# A minibinder against a Corynebacterium sensory transduction regulator

The target is a Corynebacterium protein annotated as a bacterial sensory transduction regulator, or possibly one domain of it. The site spans a face of β-strands and the neighbouring loops and helices.

Target sequence: MSWTHNVAESDPTPVTLSRVEAIFRKNNVECEVDEGGLSTWIQGYFSFFQLLGEKNLVFSVRRENSELDISKLPIVKEWANIRNSRGTVGTCAYEVADGTIRFTVAHAIPVIFGATDQQLEEWILTGTALLVEHLETLNEMLGLAEAGWIRP

The starting binder has 65 residues, with an N-terminal loop and two helices: SFFLKFNEEQLEEYEEFLEEFFEEFLEVRRRVDDDDDDDDSDEAFYMQIILNAMLQTYLRIKRNL

All structures here are predicted, and every verdict on binding is computed from them rather than measured. Each round modifies the best design so far, the parent sequence. Substituted residues belong to the binder, and the partners they touch belong to the target.

## The helices and the strand face

Round 1 changes Ser1 to Asn, Phe17 to Ser and Ala53 to Tyr. Ser1 grazes Glu122, Phe17 covers target Leu52, Lys55 and Asn56, and Ala53 sits against Ala106 and His107. Together they make predicted binding far worse. No reliable placement emerges; plausibly tyrosine overfills a tight spot while serine uncovers a greasy one.

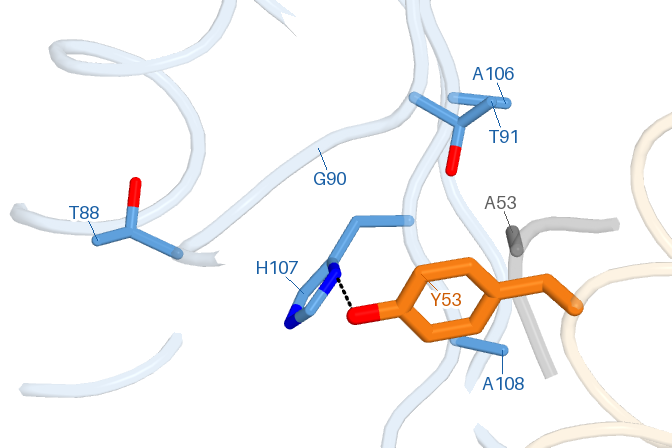
Ala53 to Tyr near target Ala106, His107 and Ala108, with the old side chain gray, the new one orange and target residues blue. Here and below, any dashes link polar atoms that lie close in one sampled model; a bond that most other predictions lack is treated as absent in the text.

Round 2 tries Phe6 to Met, Phe21 to Trp and Phe45 to His. These rings rest, respectively, on Pro110 and Phe113, on target Leu52, and on Tyr94, Glu95 and Arg102. The set appears to impair modelled binding. Met6 and Trp21 keep their partners, while His45 holds only Glu95, now hydrogen-bonded. Lost packing may contribute.

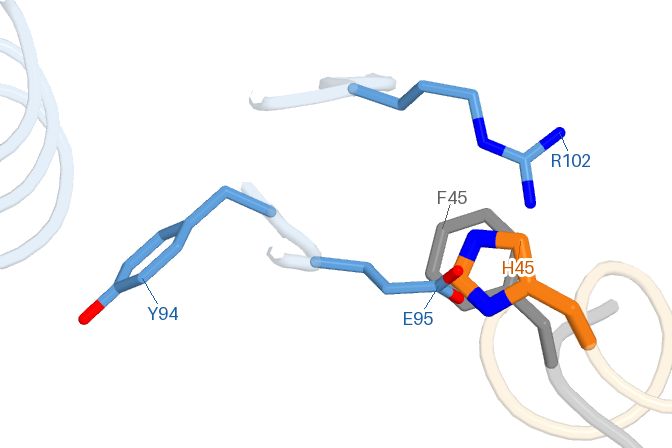
Phe45 to His beside target Tyr94, Glu95 and Arg102.

Round 3 takes Phe2 to Asn, Ile49 to Thr and Ile61 to Met. Phe2 lies among Val89, Glu122, Trp123 and Thr126, Ile49 meets Ala93 and Thr104, and Ile61 meets Pro110. The variant underperforms the parent sequence in predicted binding. Thr49 keeps its contacts, but Met61 loosens and Asn2 disengages, probably too polar for that patch.

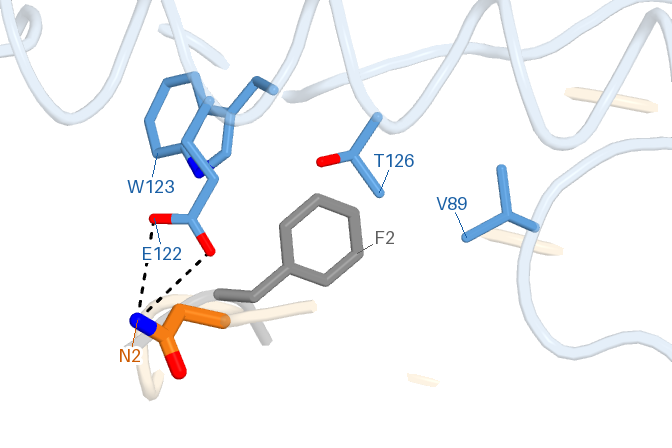
Phe2 to Asn with target Val89, Glu122, Trp123 and Thr126.

Round 4 changes that same Phe2 to Gly, Tyr14 to Leu and Gln56 to Met. Tyr14 leans on Pro110, and Gln56 hydrogen-bonds to Thr91 and the Thr88 and Gly90 backbone. By the model's reckoning, this binder is weaker. Leu14 adds Ile112, but Gly2 holds nothing and Met56 cannot make glutamine's bonds, both likely costs.

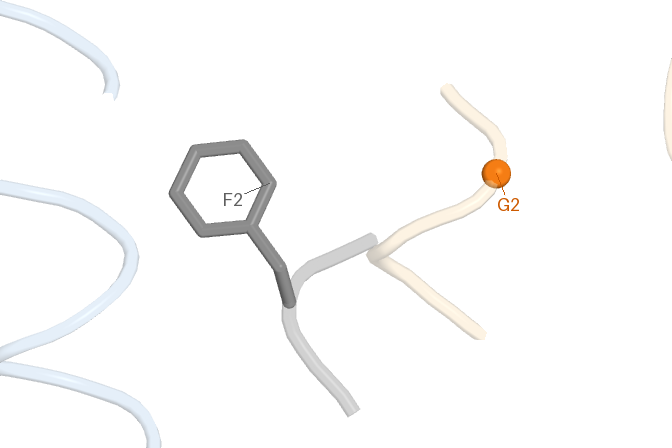
Phe2 to Gly, with the old binder overlaid on the new pose and no target residue near enough to draw.

Round 5 pairs Phe45 to Asp, at the Tyr94 patch, with Met54 to Gln, where methionine touches target Asn56 and Ala108. These leave predicted binding about the same. Asp45 faces the like-charged Glu95, while Gln54 and binder Tyr14 gain hydrogen bonds to target Asn56, perhaps compensating. The ring at 45 seems dispensable here.

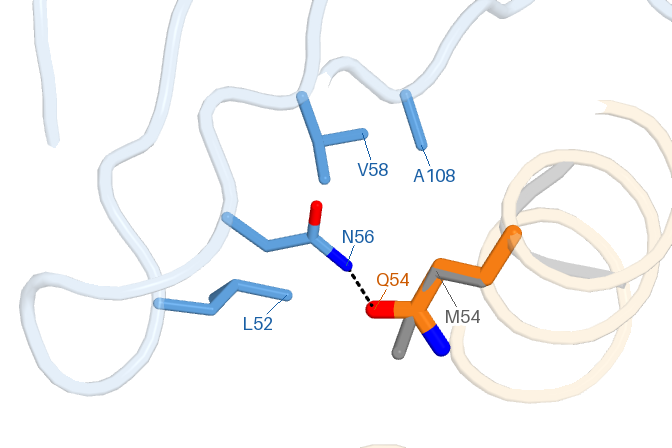
Met54 to Gln among target Leu52, Asn56, Val58 and Ala108.

## The N-terminal loop and second helix

Round 6 changes Leu4 to Pro, against Pro110 and Trp123, and Arg60 to Met, where arginine only brushes Gly87. The pair appears to improve predicted binding greatly and forms the new parent sequence. Pro4 keeps both partners, and Met60 reaches Val89. Binder Ser1 now hydrogen-bonds to Glu122, Trp123 and Thr126, while Phe2 shifts away from Trp123. Proline may stiffen the loop usefully, though methionine's nonpolar contact could matter as much.

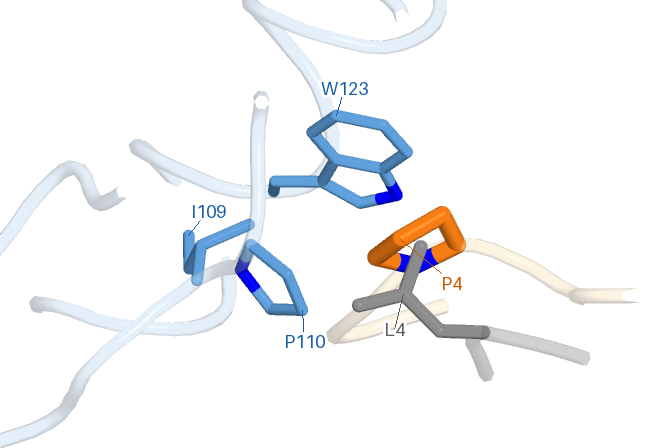
Leu4 to Pro beside target Ile109, Pro110 and Trp123.

Round 7 tries Asp42 to Asn, Ile50 to Leu and Gln56 to Met. Asp42 forms a salt bridge with Arg102, Ile50 contacts target Leu52 and Val58, and Gln56 bonds to Thr88 and Thr91. Computed binding falls far below the parent's. Leu50 keeps its partners, but the salt bridge and glutamine's bonds vanish. Met56 has now accompanied two declines, making it a suspect.

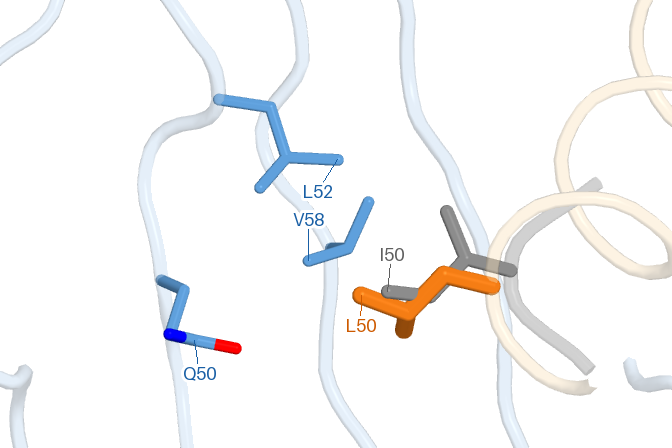
Ile50 to Leu near target Gln50, Leu52 and Val58.

Round 8 changes Phe2 to Gln, Phe3 to Gln and Gln10 to Met. Phe2 now engages Val89, Thr126, Leu130 and, through its backbone, His107; Phe3 skims Ile109 and Trp123; Gln10 touches Phe113. The model expects a far weaker binder. Met10 keeps Phe113, but both glutamines disengage and binder Ser1 loses its bonds, suggesting the loop needs a hydrophobic anchor.

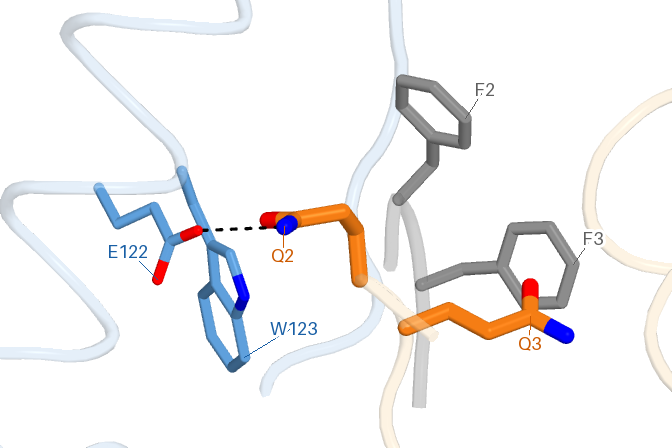
Phe2 to Gln and Phe3 to Gln near target Glu122 and Trp123, with the old binder overlaid on the new pose.

Round 9 takes that anchoring Phe2 to Leu, the salt-bridging Asp42 to Arg, and Asn52 to Arg, where asparagine hardly reaches Thr91. These make predicted binding better and are carried forward. Leu2 keeps phenylalanine's partners and adds Trp123. Arg52 lies along Thr91 and bonds to the Cys92 backbone. Those gains presumably outweigh placing Arg42 beside the like-charged Arg102.

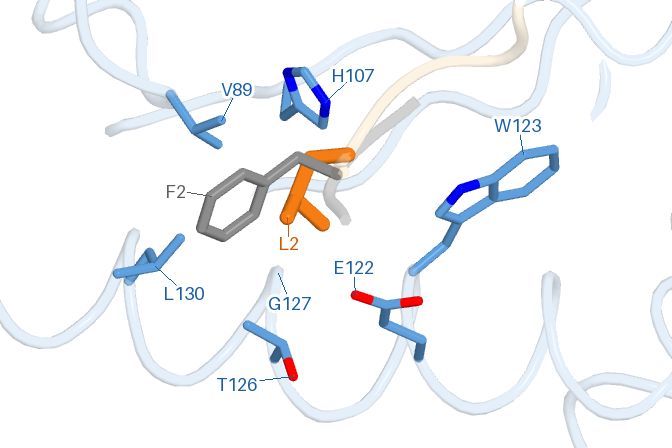
Phe2 to Leu among target Val89, His107, Trp123, Thr126 and Leu130.

## Where the helices cross the strands

Round 10 changes Glu13 to Asn, Tyr46 to Phe and Ile49 to Val. Glu13 touches Ile112 and Phe113, Tyr46 grazes target Arg62, and Ile49 covers Ala93 and Thr104. The set appears to have no real effect on predicted binding. Asn13 retains Phe113, Phe46 has no lasting partner, and Val49 keeps both neighbours, so little of consequence seems lost.

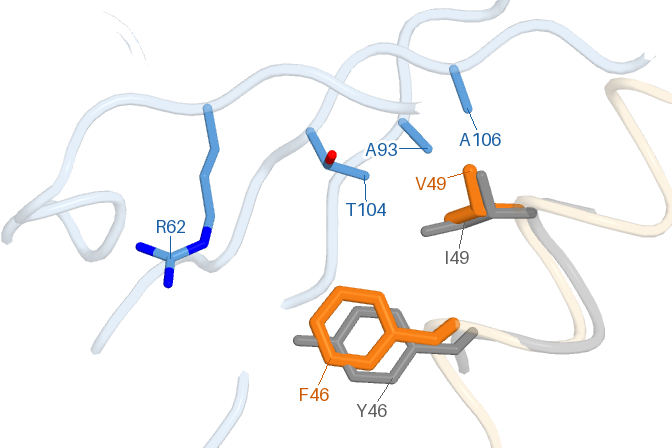
Ile49 to Val and Tyr46 to Phe, with target Arg62, Ala93, Thr104 and Ala106.

Round 11 tries Tyr14 to Arg, Phe17 to Glu and Arg52 to Met. Tyr14 covers Pro110 and Ile112, Phe17 spans target Leu52, Lys55 and Asn56, and Arg52 holds Thr91 and Cys92. Modelled binding trails the parent's. Arg14 and Glu17 both bond to target Asn56, apparently too little to repay the lost contacts with target Ile112, Leu52 and Cys92.

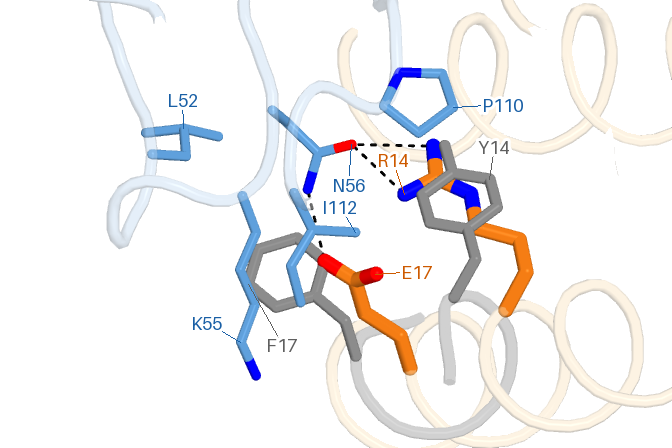
Phe17 to Glu and Tyr14 to Arg near target Leu52, Lys55, Asn56, Pro110 and Ile112.

Round 12 changes Phe6 to Leu over Pro110 and Phe113, the unengaged Phe25 to Tyr, and Ile49 to Thr over Ala93 and Thr104. By the model's reckoning, this binds about as well as the parent. All three keep their previous roles. Threonine's acceptance here suggests that the decline in round 3 came from the other substitutions.

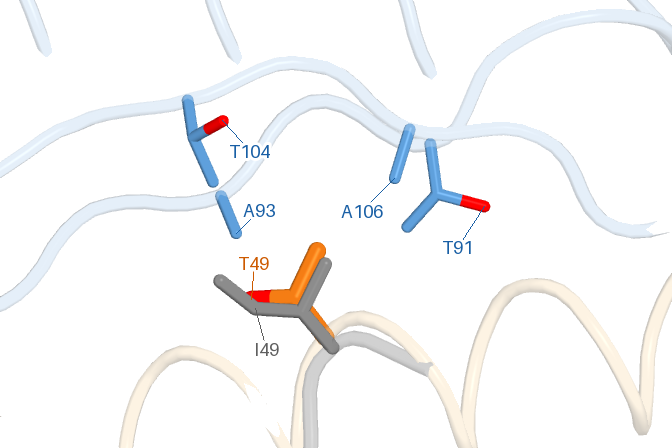
Ile49 to Thr above target Thr91, Ala93, Thr104 and Ala106.

## Around target Pro110 and Thr91

Round 13 takes Phe6 to Tyr at Pro110 and Phe113, Phe21 to Tyr at target Leu52, and the unengaged Asp35 to Thr. They make predicted binding better, giving a new parent sequence. Tyr21 and Thr35 gain no partners, whereas Tyr6 keeps its packing and adds hydrogen bonds to the Pro110 and Ile112 backbone. Its hydroxyl is the likeliest explanation.

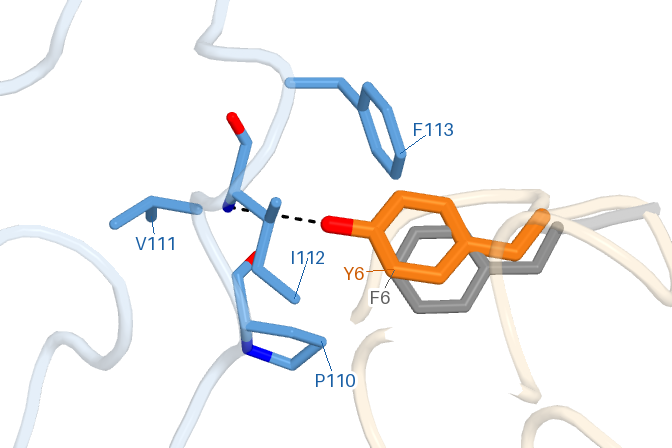
Phe6 to Tyr against target Pro110, Val111, Ile112 and Phe113.

Round 14 changes that Tyr6 to Leu, Tyr14 to Leu and Arg52 to Ser. Tyr14 bonds to target Asn56 and covers Pro110 and Ile112, while Arg52 bonds to Cys92. The combination appears to impair computed binding severely. Leu6 retains only Phe113, Leu14 only Pro110, and Ser52 scarcely reaches Thr91. All three lose hydrogen bonds, so the cost may be shared.

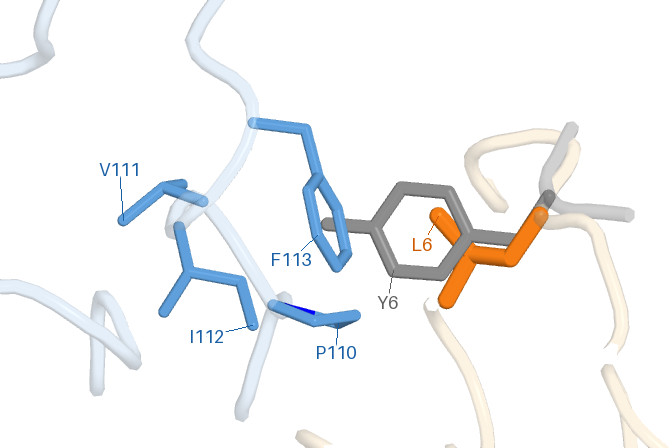
Tyr6 to Leu beside target Pro110, Ile112 and Phe113.

Round 15 tries Pro4 to Leu at Pro110 and Trp123, Glu13 to Ala at Phe113, and Arg52 to Tyr at Thr91 and Cys92. Predicted binding falls far short of the parent's. Leu4 disengages, Ala13 makes only glancing contacts, and Tyr52 misses Cys92. Binder Ser1 and Leu2 also lose backbone bonds, consistent with a loosened loop.

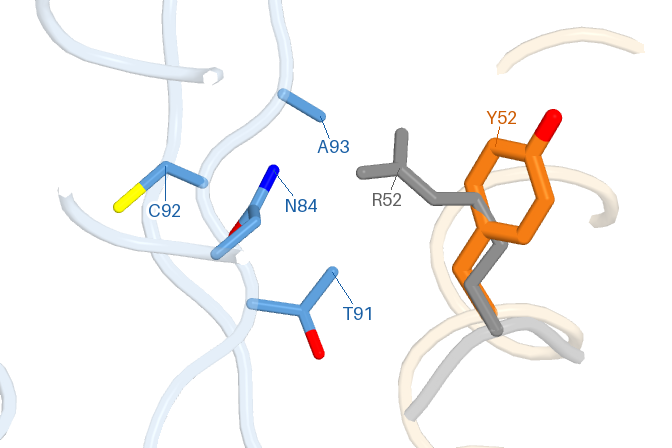
Arg52 to Tyr near target Asn84, Thr91, Cys92 and Ala93.

Round 16 revisits two of those contacts with Pro4 to Ile and Arg52 to Lys. The model rates this a far weaker binder. Ile4 retains Pro110 and Trp123, yet the same loop bonds disappear, and Lys52 misses Cys92. Hydrophobicity at 4 and positive charge at 52 seem insufficient; proline's rigidity, arginine's guanidinium group, or both may matter.

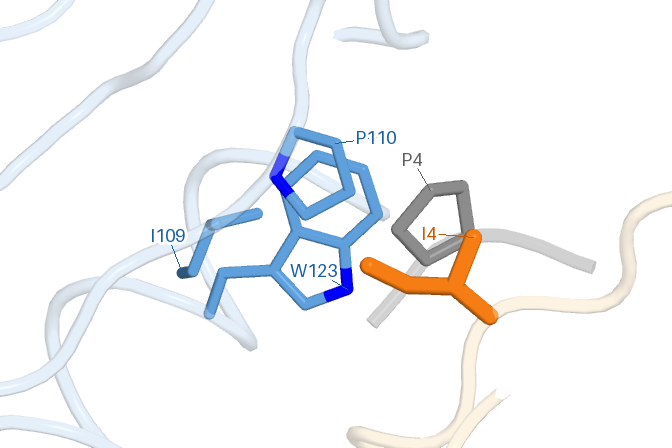
Pro4 to Ile with target Ile109, Pro110 and Trp123.

Round 17 changes Leu2 to Val, Phe17 to Trp and Ala53 to Arg. Leu2 reaches from Val89 to Gly127 and Leu130, Phe17 covers the target Leu52 patch, and Ala53 abuts His107 and Ala108. These make predicted binding far worse. Trp17 keeps its partners, but the shorter Val2 loses Gly127, Leu130 and the His107 bond. Arg53 bonds to the Thr88 and Gly90 backbone, though its bulk may disturb the helix's seating.

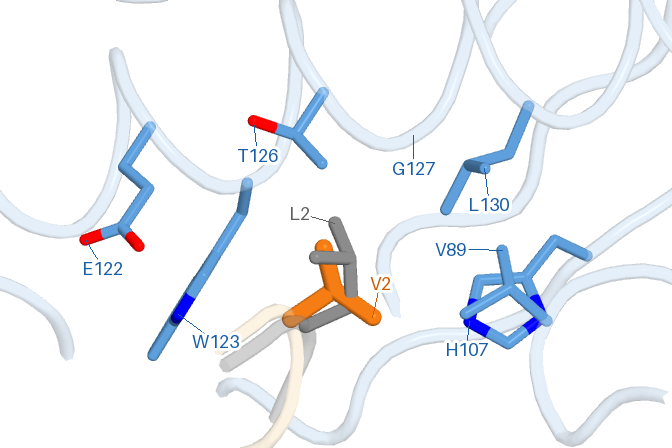
Leu2 to Val among target Val89, His107, Trp123, Thr126, Gly127 and Leu130.

Round 18 takes the backbone-bonding Tyr6 to Phe, Arg42 to Tyr beside Arg102, and Met54 to Phe at target Asn56. The set appears to weaken modelled binding sharply. Phe6 loses its hydrogen bonds, and Tyr42 makes only faint contact. Phe54 gains target Leu52, Val58 and Ala108, but may crowd binder Tyr14 and Phe17, which both lose contacts.

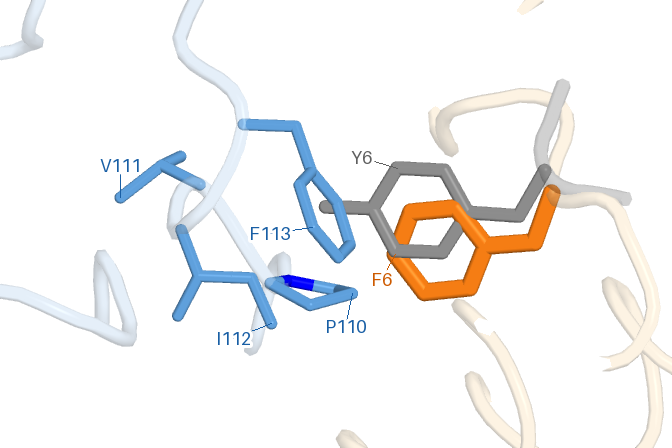
Tyr6 to Phe against target Pro110, Ile112 and Phe113.

Round 19 pairs Tyr6 to Phe, again at the Pro110 loop, with Glu13 to Val at Phe113. The variant underperforms the parent in predicted binding. Val13 adds Ile112, but Phe6 lacks the backbone bonds and binder Leu2 loses His107, Trp123 and Leu130. This supports a role for the hydroxyl without isolating it.

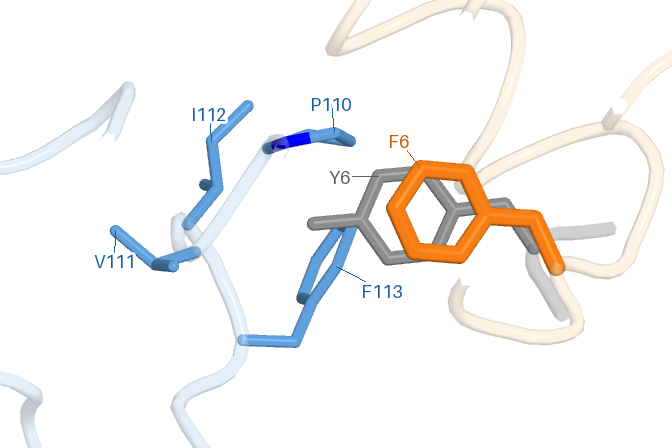
Tyr6 to Phe alongside target Pro110, Val111, Ile112 and Phe113.

## The whole interface

The best design comes from round 13 and carries the substitutions of rounds 6, 9 and 13. It is predicted to bind far better than the start, with a confidently modelled interface.

Final sequence: SLFPKYNEEQLEEYEEFLEEYFEEFLEVRRRVDDTDDDDDSREAFYMQIILRAMLQTYLMIKRNL

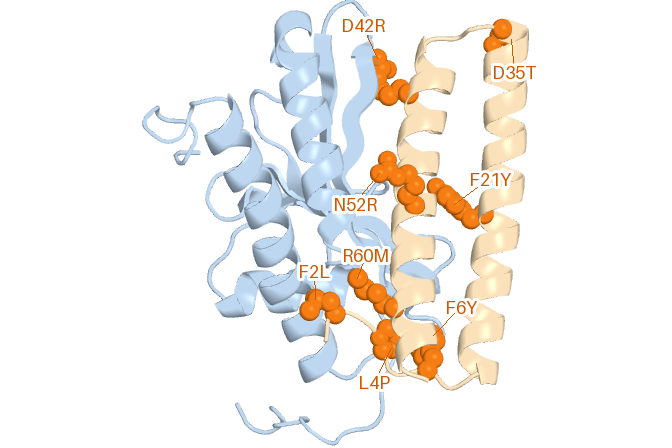
The final complex, with the target pale blue, the binder pale orange and side chains differing from the start as orange spheres.

The predictions favor a well-seated N-terminal loop: hydrophobic leucine at 2 reaching target Val89, Trp123 and Leu130, proline at 4 against Pro110, and tyrosine at 6 bonding to the Pro110 and Ile112 backbone. On the first helix, they favor aromatic Tyr14 and Phe17 over target Pro110 and Leu52. On the second, they favor a small residue at 53, Arg52 and Gln56 to bond around target Thr88 to Cys92, and nonpolar Met60 nearby. Binder positions 13, 45, 46 and 49 look more forgiving, and the salt bridge to target Arg102 appears expendable.

Since substitutions always came in groups, individual assignments remain inferences. The predictions argue against polar or short residues at 2, bulk at 53, an aromatic ring at 54, and replacing Pro4, Tyr6, Arg52 or Gln56, even with side chains that look similar.